Client: How does a binder grip a site where greasy side chains and glycines lie among charged and polar groups? My target is a corrinoid adenosyltransferase from Gammaproteobacteria.

Target sequence: MGHRLSKIVTKTGDSGTTGITGNIRLEKYHPRIETIGLIDELNSLLGVGIAHLHQEIAHYEGNNAPQSATQLRTIEKEWSFIQHLLFNIGGELSMPGIDLIKEDHVTKLEIALTEYNDGLAPLKEFILPGGSLLVAQTHYIRAISRKGERALWALKSQDEQVNEYSLKLLNRLSDYFFVMARTIAKLTHTEEIFWNAEIEL

Starting minibinder, 77 residues: SRAEDVKRYRKARREARETAEELIEKLPEEEREEAREEAEKLFSEMLEAINEYEETGKLNEEALARAILLVYALSNQ

In silico complex, binder last:
Amino acid sequence: MGHRLSKIVTKTGDSGTTGITGNIRLEKYHPRIETIGLIDELNSLLGVGIAHLHQEIAHYEGNNAPQSATQLRTIEKEWSFIQHLLFNIGGELSMPGIDLIKEDHVTKLEIALTEYNDGLAPLKEFILPGGSLLVAQTHYIRAISRKGERALWALKSQDEQVNEYSLKLLNRLSDYFFVMARTIAKLTHTEEIFWNAEIEL
Amino acid sequence: SRAEDVKRYRKARREARETAEELIEKLPEEEREEAREEAEKLFSEMLEAINEYEETGKLNEEALARAILLVYALSNQ
């Protein structure tokens, strides 16, 4: 009971406006509404990534590689945690005045990022997004997190009320997902795609 | 300060309740009563959290989050 939200059908958007808290109705193209939409998009894309993680976990459990499955389960938990934080960002953008993202959320992400990055070899060439569906999707999630960060900065630049820790979180997420694309490639034995100055058709 | 936080939280709660009421009135009639009961519960818990924070300095952030997220969910339909 207590945590379940009802499914609700409304017609509040029929006039080309949408509701946010405080009885403020904004144009659907207002920067705040655009930012909320980008956060929703990012969270949805992360959900697709989690579904693919689950499939990879099942694959490695079925192929006698339980250590790889365990590491992927840890990543799945982290991505679920990030989904909750993204939902909270949508909430605080919809109801300015109460900040849900805190410093310790950013710190936890920074610690995870550093630990994964310490396990990676230095790069000698630029990476192209690809290699496997999951690795490519992780790079896509990264790109959308950068888009969301730019939108949040644009909103702040217009003197709109924005939680500074949400800005930091989105900034760290782009680094996190870059590192995770590499980490996942390593865990899944996927060759990364490198830029090649001598590429020909 | 705590006093400034409490003023901000109470203002936000009042505005969120008004927004929730507006959105609920646009639901199919058969869904409105359940939605009002859920909203009343969450906003009452938010008020209790604000009052506790005013008295003790301890903030029940979950209660605030649930009320905020209800309005967010209603707006995204």

Consultant: It has to cover nonpolar surface without crowding it or stranding polar groups. All structures and binding outcomes here are computational estimates, not measurements. We compare each design with the parent, the best so far.

Client: In binder helix 1, Arg8 hydrogen-bonds to the backbone of target Gly97, and Ala12 touches target Ile98. What is the net effect of valine in place of Arg8 and leucine in place of Ala12?

Consultant: A predicted loss in binding, so the parent stays. No reliable pose emerges. Valine cannot make arginine's hydrogen bond and leucine may crowd the loop, but their effects cannot be separated.

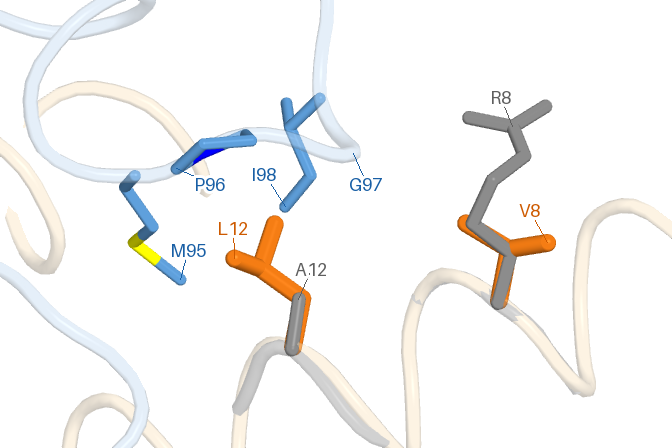
Valine in place of Arg8 and leucine in place of Ala12, overlaid on the parent's pose near target Gly97 and Ile98, with old side chains gray, new ones orange and target residues blue. These views use one predicted model apiece and draw its polar contacts as dashes; only those that persist from model to model count as bonds in the text.

Client: Leu69, in helix 3, rests against target Phe87. How does the design with asparagine in place of Leu69 bind?

Consultant: More tightly, by prediction, and it becomes the parent. Asparagine keeps that contact and adds a hydrogen bond to target Asn88, the likely source of the gain.

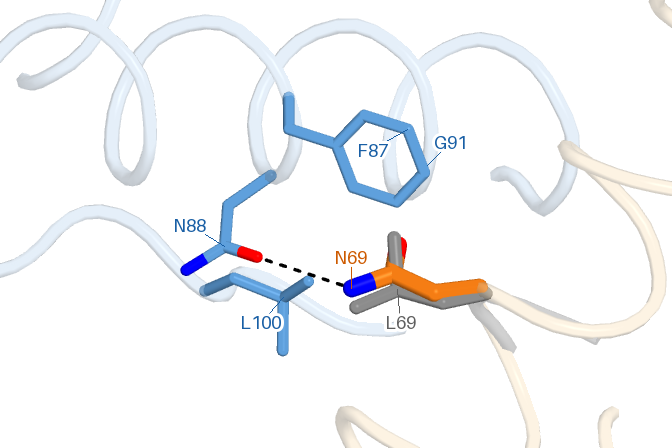
Asparagine in place of Leu69, with target Phe87 and Asn88.

Client: Proline in place of Arg8, target Gly97's partner, and phenylalanine in place of Glu15, which starts out against target Gly22: keep or toss?

Consultant: Toss; predicted binding worsens greatly. The binder's placement is uncertain. Proline may disturb helix 1 besides removing a hydrogen bond, though phenylalanine could share the blame.

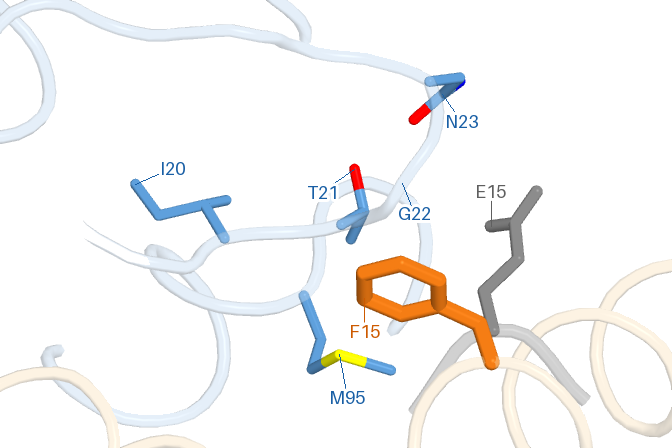
Phenylalanine in place of Glu15, with target Thr21, Gly22 and Asn23.

Client: Ala73, in helix 3, has no stable contact. With threonine in place of Ala73, is binding more or less avid?

Consultant: Apparently neither in the model, so alanine stays. Threonine only grazes target Leu5 and Phe87, while binder Glu38 loses contact with target Arg4.

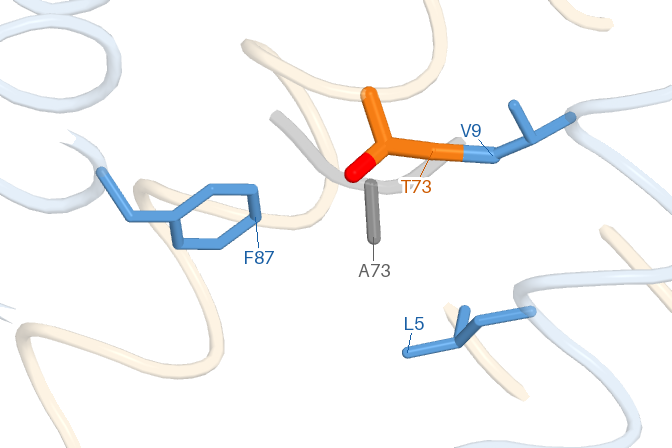
Threonine in place of Ala73, with target Leu5 and Phe87.

Client: Glu34, in helix 2, forms a salt bridge with target Arg4. Does binding survive glutamine in place of Glu34 intact?

Consultant: Yes, it is predicted to be about the same, and the parent stays. Both this position and binder Glu38 lose touch with Arg4, suggesting those contacts contribute little.

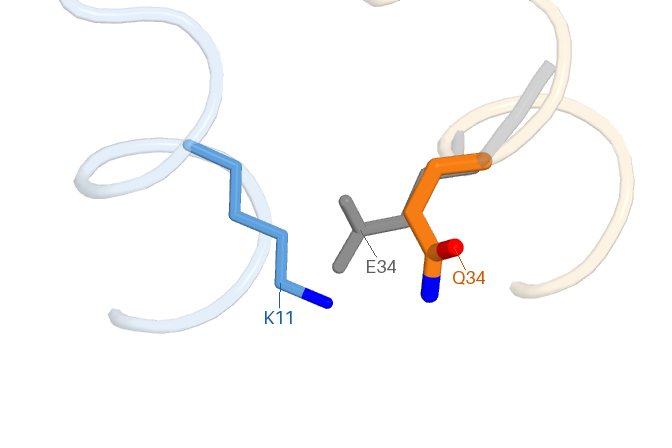
Glutamine in place of Glu34, with target Lys11 and the parent overlaid on the new pose.

Client: Ile68, in helix 3, touches target Gly91, Met95, Ile98 and Leu100. If alanine in place of Ile68 were the only difference, would binding remain the same?

Consultant: No, predicted binding increases greatly, and we keep it. Alanine retains only Gly91 and Met95, while binder Arg8 gains a salt bridge to target Asp99. A small side chain probably lets the helix settle better against the target.

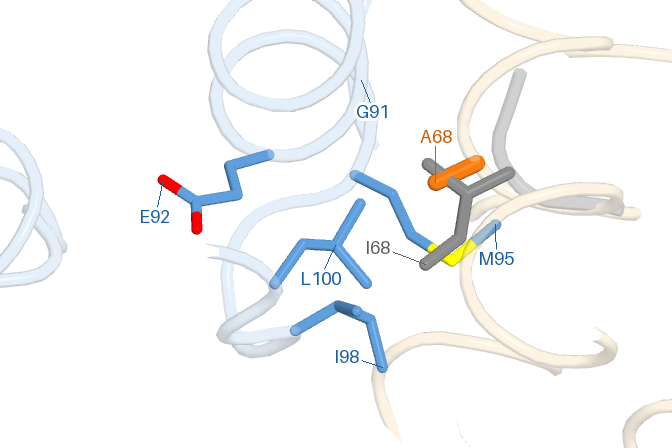
Alanine in place of Ile68, with target Gly91, Met95, Ile98 and Leu100.

Client: Nearby Leu70 lies against target Leu5. What is the net effect of phenylalanine in place of Leu70?

Consultant: No net effect is predicted, so leucine stays. The ring finds no lasting partner, the binder shifts, and its Arg8 salt bridge goes. The Leu5 contact seems dispensable.

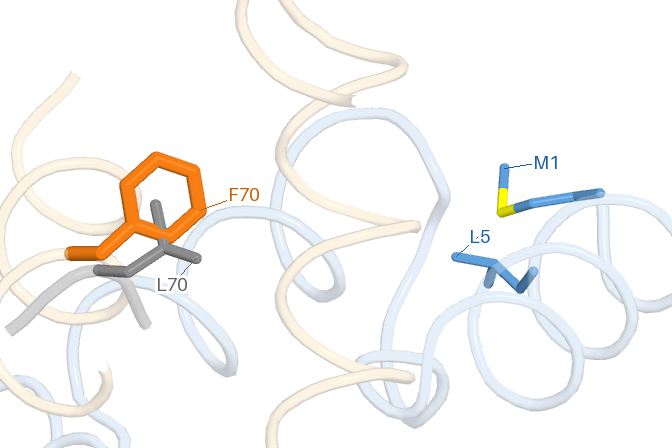
Phenylalanine in place of Leu70, with target Met1 and Leu5.

Client: Glu22, in helix 1, brushes target Arg25; Ser75, in helix 3, brushes target Thr18, Gly19 and Ser94. How does binding compare with alanine in place of Glu22 and phenylalanine in place of Ser75?

Consultant: It is modelled as tighter, so both carry forward. The binder repositions, with Ala22 free of the target and Phe75 against target Ile36 and Ser94. Burying the ring plausibly helps, though neither edit is tested alone.

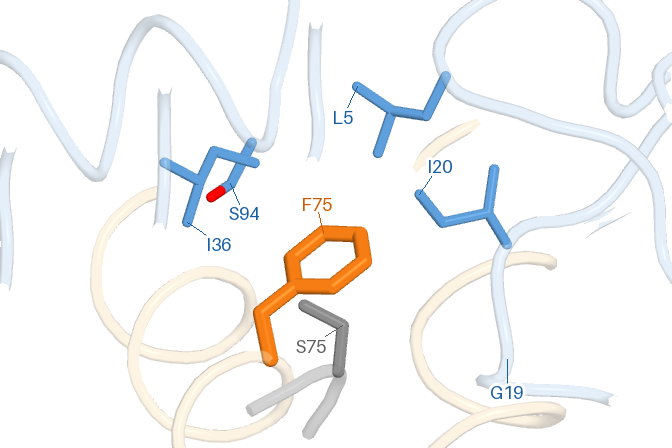
Phenylalanine in place of Ser75, with target Ile36 and Ser94.

Client: Ala73 still lacks a partner. Threonine in place of Ala73 on this parent: keep or toss?

Consultant: Keep; predicted binding improves. Threonine merely skims target Phe87, but the pose moves and binder Phe75 also reaches target Ile33. The benefit may be indirect, which would explain its absence before that ring is present.

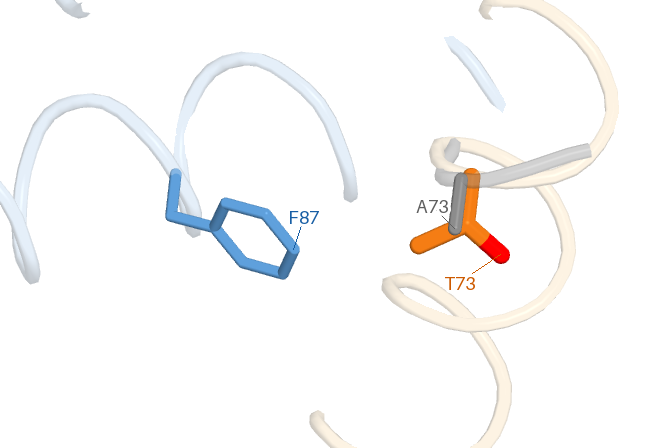
Threonine in place of Ala73, with target Phe87.

Client: Leu64, in helix 3, leans on target Ile98. With glycine in place of Leu64, is binding more or less avid?

Consultant: Less avid, the predictions suggest, so leucine stays. Glycine only brushes target Met95, and binder Tyr72 loses target Gly91. Lost nonpolar packing and a floppier helix are both plausible causes.

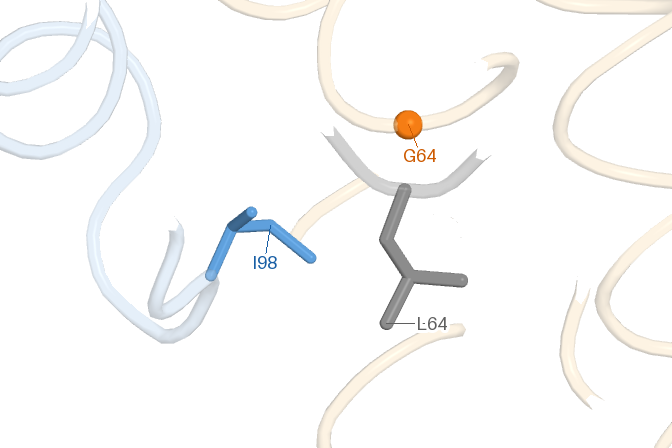
Glycine in place of Leu64, with target Ile98.

Client: In helix 3, Val71 touches target Ser94, and Phe75 covers target Ile33, Ile36 and Ser94. Does binding survive phenylalanine in place of Val71 and serine in place of Phe75 intact?

Consultant: No, it is expected to weaken, and the parent stands. Phe71 meets target Gly19, Thr21 and Ser94, and Ser75 hydrogen-bonds to Ser94. These additions may not repay uncovering both isoleucines, or the new ring may itself fit poorly.

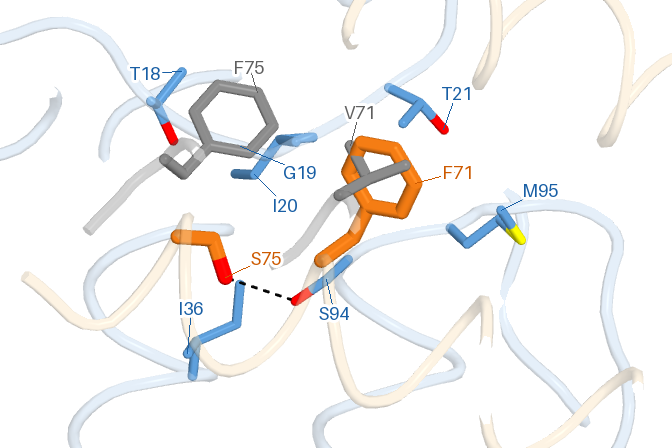
Phenylalanine in place of Val71 and serine in place of Phe75, with target Gly19, Ile36 and Ser94 and the parent overlaid on the new pose.

Client: Binder Tyr72 contacts target Ile36, Phe87, Gly90 and Gly91 and hydrogen-bonds to the backbone of target Asp40. With leucine in place of Tyr72 and leucine in place of Val71, beside target Ser94, would binding remain the same?

Consultant: No, predicted binding drops sharply, so neither is kept. Leu71 adds target Met95, but Leu72 loses the hydrogen bond and Ile36, as binder Phe75 also leaves Ile36. A flat ring probably suits the glycine surface better, though the edits are not separated.

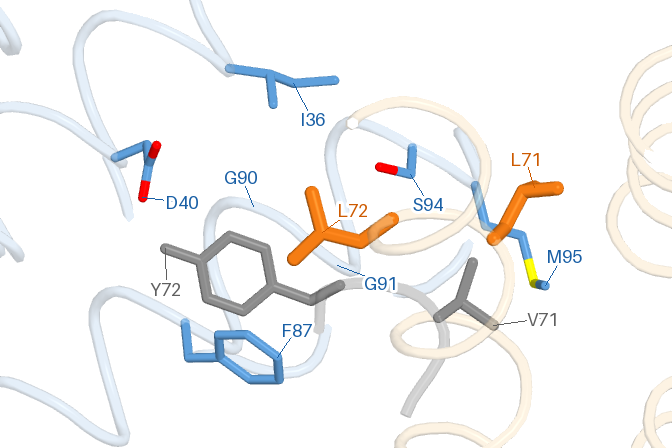
Leucine in place of both Val71 and Tyr72, with target Ile36, Asp40, Phe87 and Ser94.

Client: Leu23, in helix 1, now has no firm contact, while Phe43, in helix 2, touches target Met95. What is the net effect of glutamine in place of Leu23 and leucine in place of Phe43?

Consultant: A large predicted loss, so the parent stays. The binder shifts, and neither new residue holds the target. Leucine may be too short to reach Met95, and glutamine may unsettle the binder's own packing.

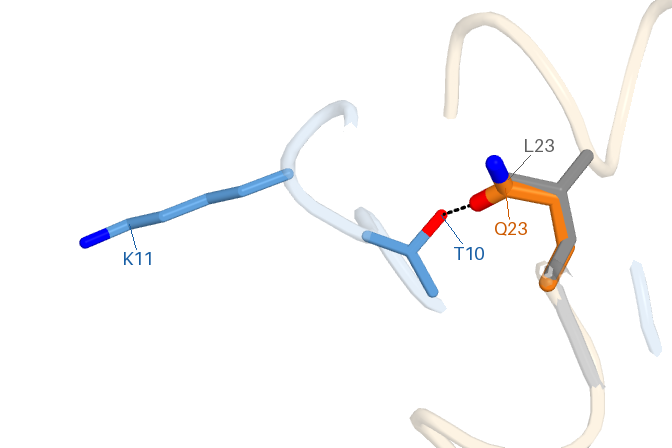
Glutamine in place of Leu23, with target Thr10 and Lys11 and the parent overlaid on the new pose.

Client: In helix 3, Leu70 now lacks a partner and Asn76 touches target Asp40. How does a design with phenylalanine in place of Leu70 and leucine in place of Asn76 bind?

Consultant: More tightly, as computed, and both are kept. Phe70 has no lasting contact and Leu76 still meets Asp40, so the contacts do not explain the gain. Leucine's greater preference for helices might contribute.

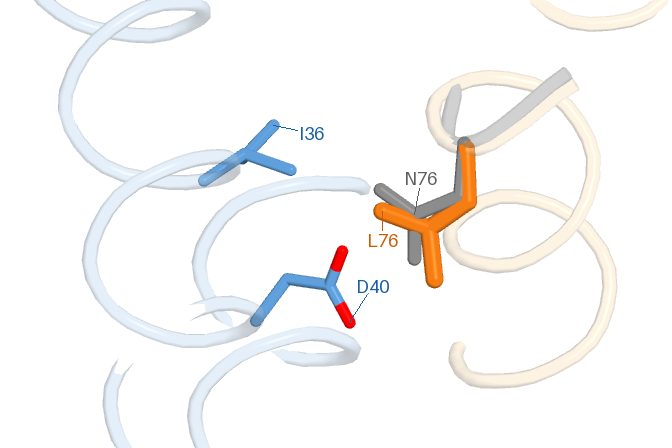
Leucine in place of Asn76, with target Ile36 and Asp40 and the parent overlaid on the new pose.

Client: Ala68 sits on target Gly91 and Met95; Asn69 engages target Phe87 and Asn88. Isoleucine in place of Ala68 and arginine in place of Asn69: keep or toss?

Consultant: Toss; predicted binding is far worse. Ile68 regains target Ile98 and Leu100, but Arg69 lacks the Asn88 hydrogen bond, and binder Phe43, Met46 and Ala65 lose contacts as the pose moves. This fits the earlier single edits: bulk at 68 probably props the binder away.

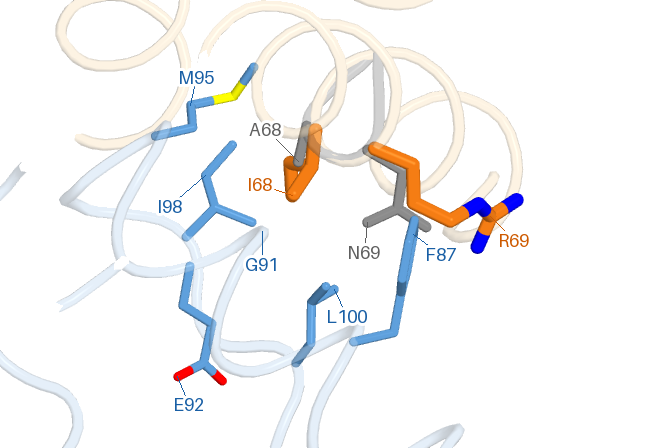
Isoleucine in place of Ala68 and arginine in place of Asn69, with target Phe87, Gly91 and Met95 and the parent overlaid on the new pose.

Client: Glu31, in helix 2, makes no consistent contact. With lysine in place of Glu31, is binding more or less avid?

Consultant: Apparently neither; predicted binding looks unchanged, and the parent stays. The pose shifts, but lysine also finds no partner, probably why reversing the charge matters little.

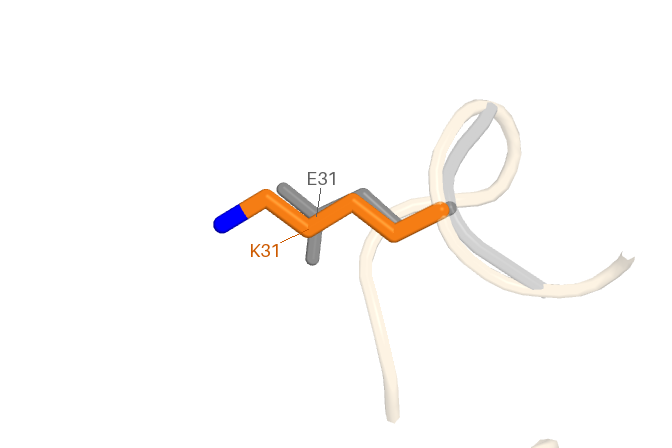
Lysine in place of Glu31, with the parent overlaid on the new pose and no target residue near enough to draw.

Client: Which design ranks best overall?

Consultant: That parent, predicted to bind far better than the start, with a confidently modelled interface. It carries Ala22, Ala68, Asn69, Phe70, Thr73, Phe75 and Leu76.

Its sequence: SRAEDVKRYRKARREARETAEALIEKLPEEEREEAREEAEKLFSEMLEAINEYEETGKLNEEALARAANFVYTLFLQ

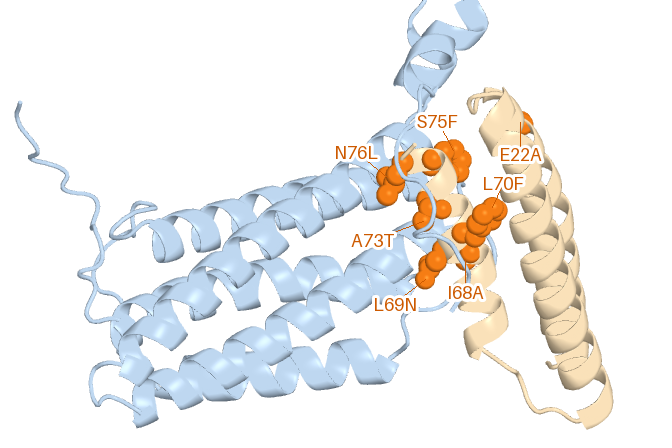
The final complex, with the target pale blue, the binder pale orange and side chains that differ from the start as orange spheres.

Client: What does this target want from a binder?

Consultant: The predictions favor a close-fitting helix 3. That means a small residue at 68 against target Gly91 and Met95, a hydrogen-bonding amide at 69 for target Asn88, and leucine at 64 on target Ile98. Paired edits also point to aromatic rings at 72, over target Gly90 and Gly91, at 75, against target Ile33 and Ile36, and at 43 in helix 2, on target Met95. Binder Arg8, Tyr9 and Ala12 hold the target's Gly97 and Ile98 loop.

Threonine at 73 helps only in the later setting, and Phe70 and Leu76 are supported only as a pair, while charge at 31 or 34 matters little. Avoid bulk at 68, glycine or proline at helical contact positions, and trading away the interface rings. More contacts alone do not mean stronger predicted binding.